# Substitutions in a minibinder against histidinol-phosphatase

The target is histidinol-phosphatase from Bacillota.

Target sequence: MKVNYHMHTMRCHHAWGKDEDYVQSAIKAGFDEIGFSDHSCWIHDEGCHMRMRVDELEEYLASVLTLKEKYRDKISIRVGLECEFYAEYLPWLKALLASQPIDYILLGNHFYKNDRGFYFGHATDEKWKLEAYVKQGIQAMETGLYAYYAHPDLIPFTGDEAYYEKMMTQMCEKAKETKTPLEFNLLGYVDGRHYPYPPFWQIASRVGCQAIIGVDAHDPAALLNEKAMQEGRAYLKSLGMEIVDHIRFLK

Starting binder sequence: MADEIVDELFRRLAEAARRGEQSYEALLEAVQEVARKHLGRERGDEIARDLYRYAKEFMWYGPDLAEMARDEYLRRNLRRIVERTLSR

Here is the predicted structure of the unmutated complex.
């Protein structure tokens, strides 16, 4: 199967294109199943310049579900969210997932502690920030709520490489234990970002983690990039990693 | 070419900040104008989307163009994005 469960909408305020444009590009690219996974709303709106507001969730779900029905004879469409792990907000998230027609969530480990904390994508040589990143990732995977871990190598740690290996081994061991696939992120690959980070993927391979490819589309054209998809597959295969093309849904 | 685009972008961001222009609109405008100037409208707009998306992610609590213009790590990553895009 050709699948992608990581793509965004304009509601995150840093993506382009209408919801339907993503579906049409996915059909053109020959995807069998796609999922929308825009940045989740949270209890308050302080981070809404990079994610949807709470009052936009219903319209987002309705839009995707309408497209799911409209295109049911051409492509399978799932509705999901990219969610951080915030221990403080976990009860709110569980209540949301129980009450709404959400098929899955992805772990996006973006911010320390809550959505007002510092961004993990900033370079750091401070061990405690790497420890916090790893701790949050492990806690998230232990919940069993997340279908997979998006860009698990987001953090650009510039400190001691042996310490990086120690901490990321612990995170990868949890991913293997919980059977949480680790995302090889095509947005980062195409843009030349820090991630995908080869030392992380060497660790993930040695531990025996499952990999999944996510486009992380922020515009419809990203779904058309077959070359990036094939290069990502080739890299993961060169490491001997299992590449999965399915996820566990909540319902 | 990547150096030229990023260096001009950072000069424009610093100038906008000195004028007190602190908005995502000002960021998008600067990125689009620089990219279009160097690469034309079609290619420039493609790169501008990638640069804007990454830079906006960096401006975590809202637009701070002065802080952005001083950030060496951001500068290096935007350069990488331009280089990767131009090599495709």
């Amino acid at each position: 199967m050709k699948v992608n469960y990581h793509m965004h909408t304009m509601r995150c305020h840093h993506a382009w294109g209408k919801d339907e444009d993503y579906v049409q590009s996915a059909i053109k690219a020959g995807f069998d199943e796609i999922g929308f996974s825009d940045h989740s709303c949270w209890i308050h709106d302080e981070g809404c310049h990079m994610r949807m507001r709470v009052d936009e969730l219903e319209e987002y779900l309705a839009s995707v579900l309408t497209l799911k029905e409209k295109y049911r004879d051409k492509i399978s469409i799932r509705v999901g969210l990219e969610c951080e792990f915030y221990a403080e907000y976990l009860p709110w998230l569980k209540a949301l997932l129980a009450s709404q027609p959400i098929d899955y969530i992805l772990l996006g480990n973006h911010f320390y502690k809550n959505d007002r904390g510092f961004y993990f994508g900033h370079a750091t040589d401070e061990k405690w920030k790497l420890e916090a990143y790893v701790k949050q990732g492990i806690q998230a995977m232990e919940t069993g709520l997340y279908a997979y871990y998006a860009h698990p190598d987001l953090i650009p740690f510039t400190g001691d490489e042996a310490y990086y290996e120690k901490m990321m081994t612990q995170m990868c061991e949890k991913a293997k234990e919980t059977k949480t696939p680790l995302e090889f992120n095509l947005l980062g690959y195409v843009d030349g970002r820090h991630y995908p980070y080869p030392p992380f993927w060497q660790i993930a391979s040695r531990v025996g983690c499952q990999a999944i490819i996510g486009v992380d589309a922020h515009d419809p054209a990203a779904l058309l990039n077959e070359k990036a998809m094939q290069e990502g597959r080739a890299y993961l295969k060169s490491l001997g990693m299992e590449i999965v093309d399915h996820i566990r849904f909540l319902k | 070419m990547a150096d030229e685009i990023v260096d001009e972008l950072f000069r424009r961001l610093a100038e906008a900040a000195r004028r007190g222009e602190q908005s995502y609109e000002a960021l998008l405008e600067a990125v689009q104008e620089v990219a279009r100037k160097h690469l034309g409208r079609e290619r420039g707009d493609e790169i501008a989307r990638d640069l804007y998306r990454y830079a906006k992610e960096f401006m975590w609590y809202g637009p701070d163009l002065a802080e952005m213009a001083r950030d060496e790590y951001l500068r290096r990553n935007l350069r990488r994005i331009v280089e990767r895009t131009l090599s495709r």

All structures and effects described here come from computation, and none has been measured experimentally.

## The binder's loop and helices 2 and 3

What happens on changing the binder's tryptophan 60 to glutamate?

Prediction: Computed affinity falls, so the starting design remains the running best. Trp60, in a loop, rests against target Phe111, Asp115 and Arg116 and hydrogen-bonds to the Gly117 backbone, while its own backbone bonds to target His49. The variant cannot be placed reliably on the target. A charged carboxylate is probably a poor replacement for a nonpolar ring beside Phe111.

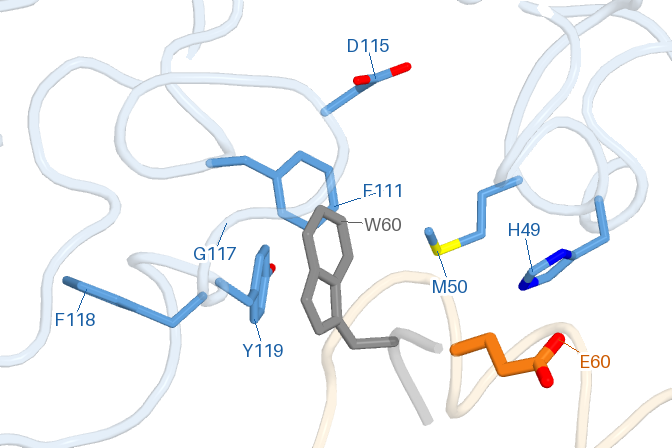
Tryptophan 60 (gray) to glutamate (orange), with target residues including His49, Phe111 and Gly117 in blue. Each close-up shows one of several predicted models, with close polar atoms joined by dashes; a bond that most other predictions lack is treated as absent in the text.

Does changing leucine 28 to isoleucine, in the binder's helix 2, matter?

Prediction: Modelled affinity falls, and leucine stays. Leu28 has no consistent contact with the target and the variant's binding mode is uncertain, so contacts do not explain the result. Isoleucine branches closer to the backbone and might disturb the binder's own packing.

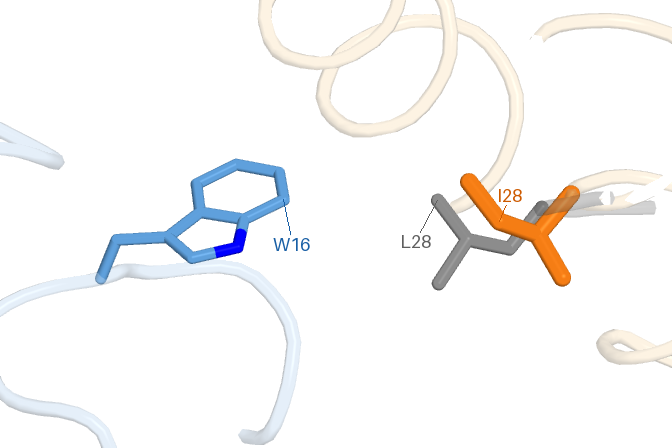
Leucine 28 to isoleucine, with target Trp16.

What follows from changing arginine 49 to alanine in the binder's helix 3?

Prediction: The substitution lowers predicted affinity and is set aside. Arg49 lies against target Trp16, whereas the variant gives no dependable model of the complex. Arginine's long chain and flat, positive tip suit an indole ring, and a lone methyl group probably cannot replace them.

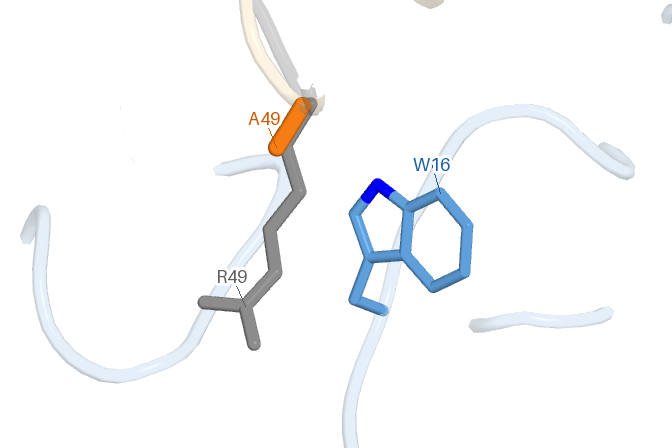
Arginine 49 to alanine beside target Trp16, with the variant overlaid on the earlier design's pose.

How does the binder respond to changing phenylalanine 58 to tryptophan, further along helix 3?

Prediction: Expected affinity is about the same, and the running best keeps phenylalanine. Both rings lean on target His122. The variant adds a hydrogen bond from its backbone to that histidine, but neither this nor the larger ring brings an evident benefit.

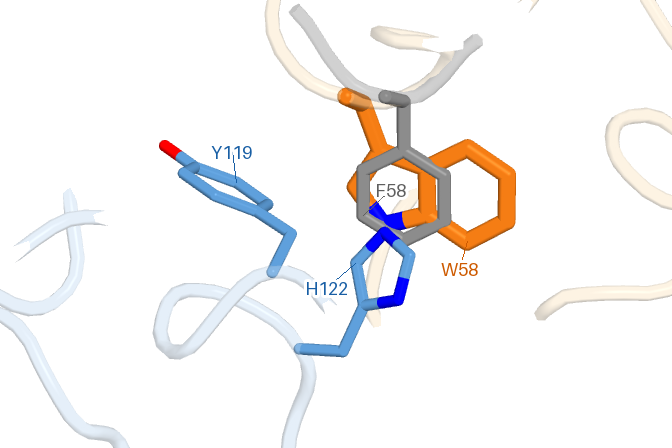
Phenylalanine 58 to tryptophan, with target Tyr119 and His122.

## Along the binder's helices 5 and 3

What is the effect of changing threonine 85 to tyrosine in the binder's helix 5?

Prediction: Computed affinity rises sharply, and this variant becomes the running best. Neither residue touches the target consistently, and elsewhere binder Arg53 loses its salt bridge to target Asp191, so the contacts leave the gain unexplained. Replacing a beta-branched residue may favor the helix, or the ring may pack within the binder, but both ideas are conjecture.

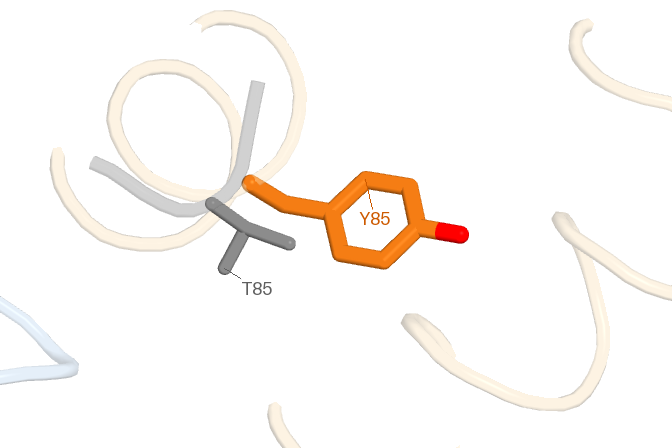
Threonine 85 to tyrosine, with no target residue near enough to draw.

With Tyr85 in place, what comes of changing the binder's arginine 49 to leucine?

Prediction: There is a large fall in modelled affinity, so arginine is retained. Arg49 still meets target Trp16 in the running best, while the variant has no trustworthy placement. Since alanine and leucine both lose ground, the indole seems to prefer arginine's reach or charge to a plain hydrocarbon, perhaps through a cation–π interaction.

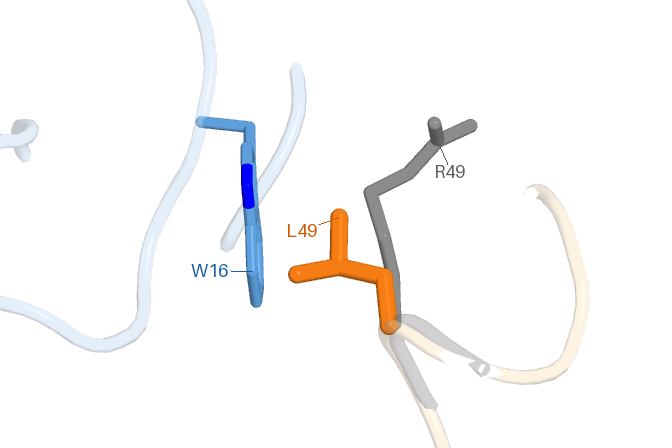
Arginine 49 to leucine near target Trp16, with the variant superimposed on the earlier design's pose.

How does changing arginine 80 to lysine, in the binder's helix 5, play out?

Prediction: Expected affinity falls steeply, and the substitution is dropped. In the running best, Arg80 touches target Gly192 and hydrogen-bonds to its backbone. Where lysine would sit is unresolved. It preserves the positive charge, which suggests that the length of arginine or its several hydrogen-bond donors matter here.

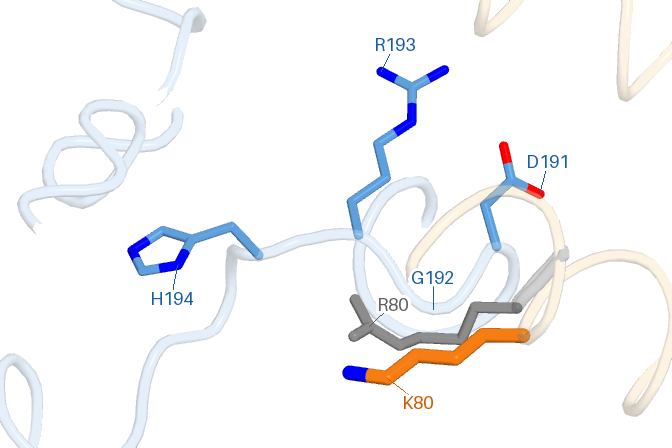
Arginine 80 to lysine, with target Asp191, Gly192, Arg193 and His194.

What does changing glutamate 57 to tyrosine do in the binder's helix 3?

Prediction: It greatly lowers computed affinity, and glutamate stays. Glu57 contacts target Met50 and forms a salt bridge with target Arg193. No reliable arrangement emerges for the variant. A neutral ring cannot make that salt bridge, which is a likely cause, although its bulk may contribute too.

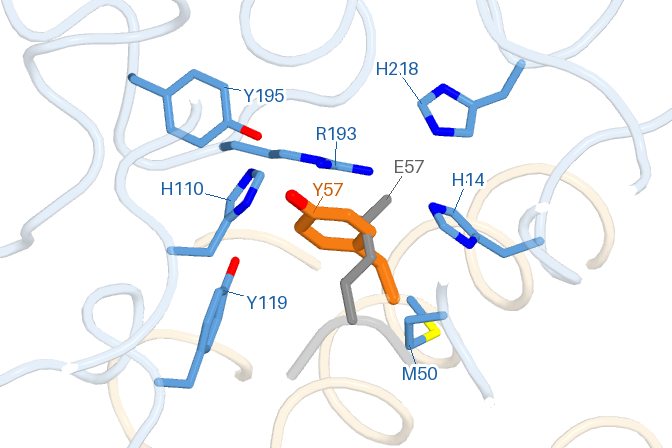
Glutamate 57 to tyrosine, with target residues including His14, Met50 and Arg193.

## Facing the target's Phe111 and His14

Back in the binder's loop, what results from changing tryptophan 60 to serine?

Prediction: Modelled affinity falls far below that of the running best, which stands. By now Trp60 contacts only target Phe111, and the variant's contacts cannot be assigned with confidence. Serine, like glutamate, is polar, so both results point to a need for nonpolar surface against that ring.

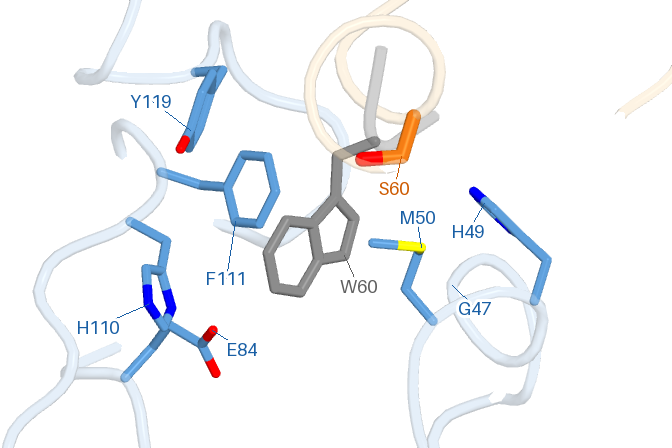
Tryptophan 60 to serine, overlaid on the earlier design's pose, with target residues including His49, Met50 and Phe111.

And what of changing the binder's neighboring tyrosine 61 to leucine?

Prediction: The fall in expected affinity is large, and tyrosine is kept. Tyr61 only grazes target Arg116 and Gly117 at this stage, and the variant finds no well-defined position. Such light contacts hardly account for the loss, though the aromatic ring may matter more than they suggest.

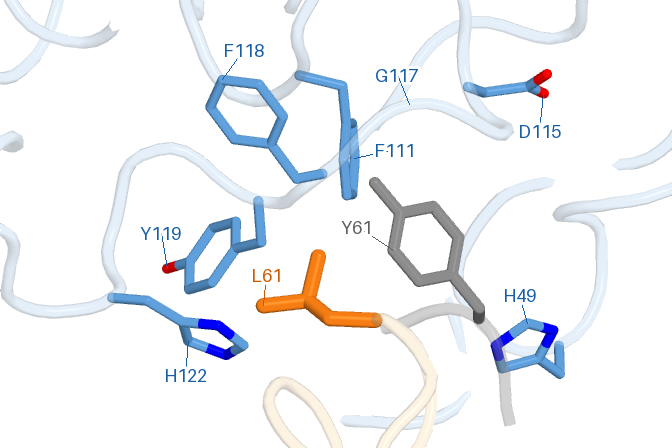
Tyrosine 61 to leucine, laid onto the earlier design's pose, with target residues including Phe111, Asp115 and Gly117.

How does the binder fare on changing arginine 53 to tyrosine in helix 3?

Prediction: Its computed affinity falls heavily, leaving the running best unchanged. Arg53 fits against target His14 and His218, although it also lies near the like charge of target Arg193. Tyrosine would remove that repulsion, yet the complex becomes uncertain. A broad, rigid ring may fit poorly beside the two histidines.

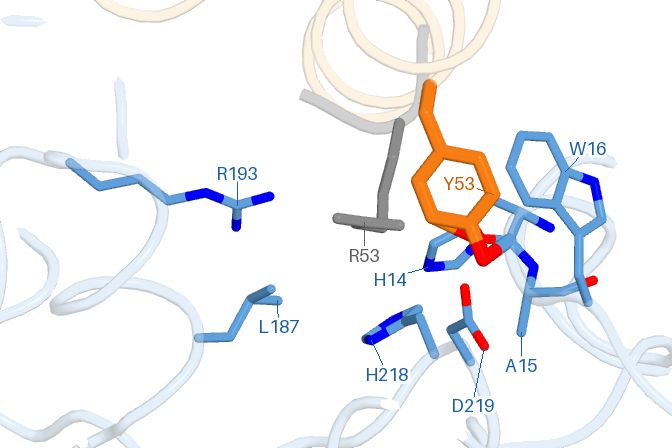
Arginine 53 to tyrosine, with target residues including His14, Arg193 and His218.

## Around the target's His122

What happens on changing tyrosine 73 to glutamate in the binder's helix 5?

Prediction: Modelled affinity rises greatly, and Glu73 joins Tyr85 in the running best. Tyr73 lies against target Ala123 and Pro156. Glutamate gives up Pro156, keeps Ala123, reaches target His122 and adds a hydrogen bond to the Ala123 backbone. A carboxylate is a good acceptor for a backbone NH, so this new bond plausibly outweighs the lost ring contact.

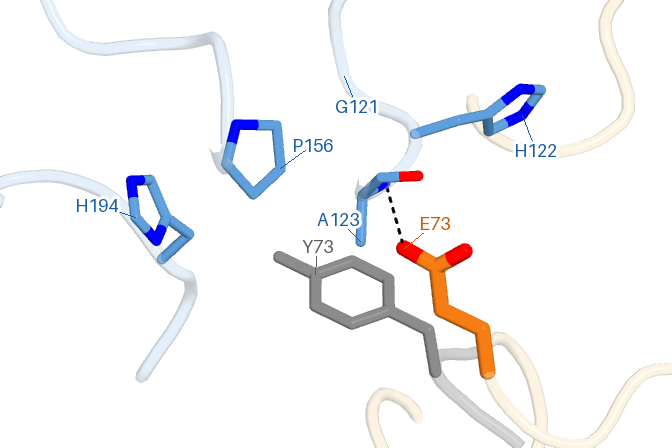
Tyrosine 73 to glutamate, with target residues including His122, Ala123 and Pro156.

What follows from changing the binder's phenylalanine 58 to alanine, at the same patch?

Prediction: Expected affinity falls sharply, so phenylalanine remains. Phe58 now meets target His122 through both packing and a hydrogen bond from the binder's backbone. The alanine variant has no clear binding mode. Given that tryptophan is tolerated, the histidine probably needs a sizable surface to rest on, such as an aromatic ring.

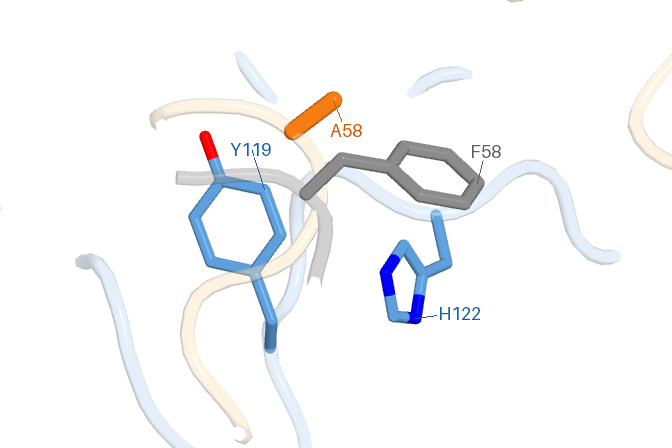
Phenylalanine 58 to alanine, with target Tyr119 and His122.

## The target's loops at His49, Phe111 and His14

What is the effect of changing tryptophan 60 to proline in the binder's loop?

Prediction: Computed affinity rises, and Pro60 is carried forward with Glu73 and Tyr85. Just before the substitution, Trp60 touches target Met50 and Phe111, and its backbone bonds to target His49. Proline loses Met50, keeps Phe111 and makes a backbone-to-backbone hydrogen bond with His49. Binder Tyr61 also gains contacts with target Gly47 and Cys48. Proline may supply the nonpolar surface that glutamate and serine lack, while stiffening the loop in a shape that seats its neighbor.

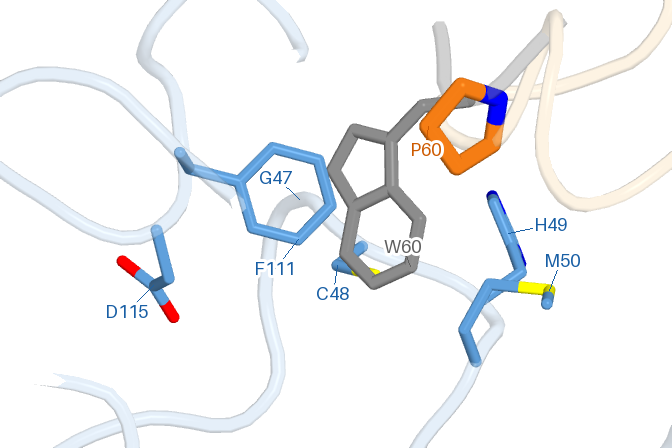
Tryptophan 60 to proline, with target residues including Gly47, Cys48, His49 and Phe111.

Beside that proline, what does changing the binder's tyrosine 61 to tryptophan do?

Prediction: Modelled affinity holds roughly steady, and the running best retains tyrosine. Tyr61 now contacts target Gly47, Cys48, Phe111, Asp115, Arg116 and Gly117, with hydrogen bonds to the Asp115 and Gly117 backbones. Tryptophan keeps only the packing against Phe111 and Arg116. Its broader ring may compensate, and the comparison with leucine suggests that aromatic character matters more than the hydroxyl.

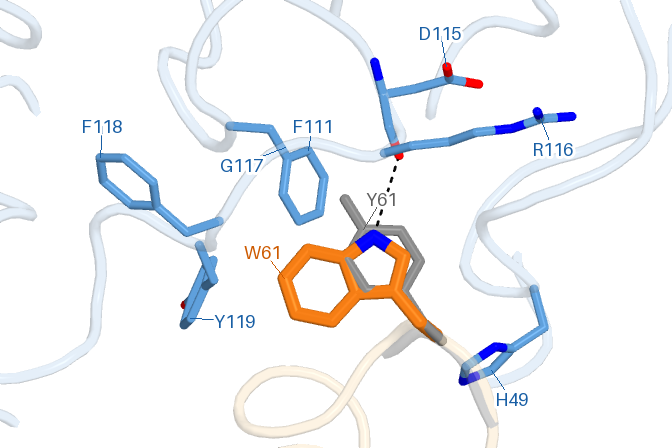
Tyrosine 61 to tryptophan, with target residues including Phe111, Asp115, Arg116 and Gly117.

How does the binder respond to changing arginine 53 to valine in helix 3?

Prediction: There is little change in expected affinity, and the substitution is not adopted. Valine preserves the contacts with target His14 and His218, adds target Trp16 and removes the like charge near target Arg193. Elsewhere, binder Tyr52 gains target His14, while binder Arg84 loses target Gly192. These shifts may cancel. Arginine's charge appears dispensable, which supports shape as the trouble with tyrosine.

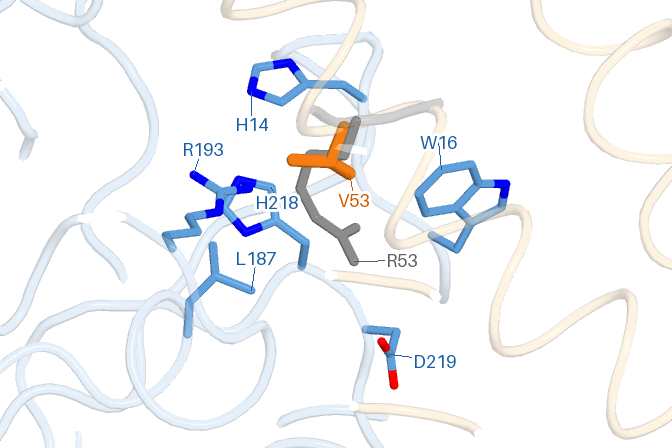
Arginine 53 to valine, with target residues including His14, Trp16, Arg193 and His218.

## The interface as a whole

The best design combines threonine 85 to tyrosine, tyrosine 73 to glutamate and tryptophan 60 to proline. Its predicted affinity is far above that of the start, and its interface is modelled with confidence.

Best binder sequence: MADEIVDELFRRLAEAARRGEQSYEALLEAVQEVARKHLGRERGDEIARDLYRYAKEFMPYGPDLAEMARDEELRRNLRRIVERYLSR

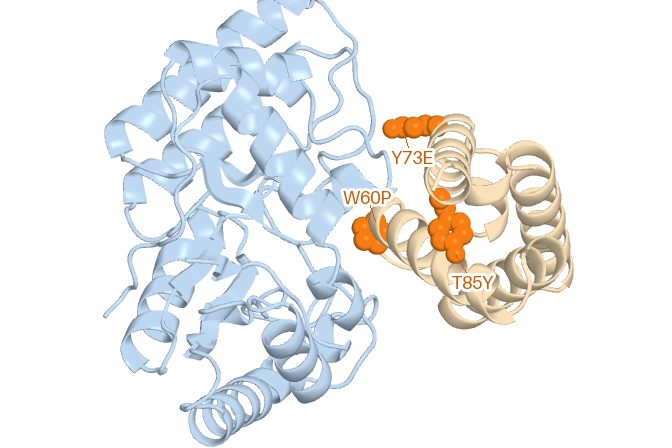
The whole complex, with the target pale blue, the binder pale orange and the side chains that differ from the start as orange spheres.

On the binder's helix 3, the predictions favor arginine at 49 against target Trp16, glutamate at 57 paired with target Arg193, and an aromatic ring at 58 against target His122. Position 53 accepts either arginine or valine beside target His14 and His218. In the binder's loop, they favor proline at 60 followed by an aromatic residue at 61, both touching target Phe111.

On helix 5, the favored side chains bond to the target's backbone: glutamate at 73 to Ala123, and arginine at 80 to Gly192 and Arg193. Tyrosine is much preferred to threonine at 85, despite making no steady contact. Binder Lys56, Arg84 and Arg88 also bond to the target's backbone, though no variant tests their importance.

The predictions weigh against glutamate or serine at binder position 60, alanine or leucine at 49, alanine at 58, leucine at 61, and tyrosine at 53 or 57. Even conservative substitutions deserve caution, since isoleucine at 28 and lysine at 80 both lower computed affinity.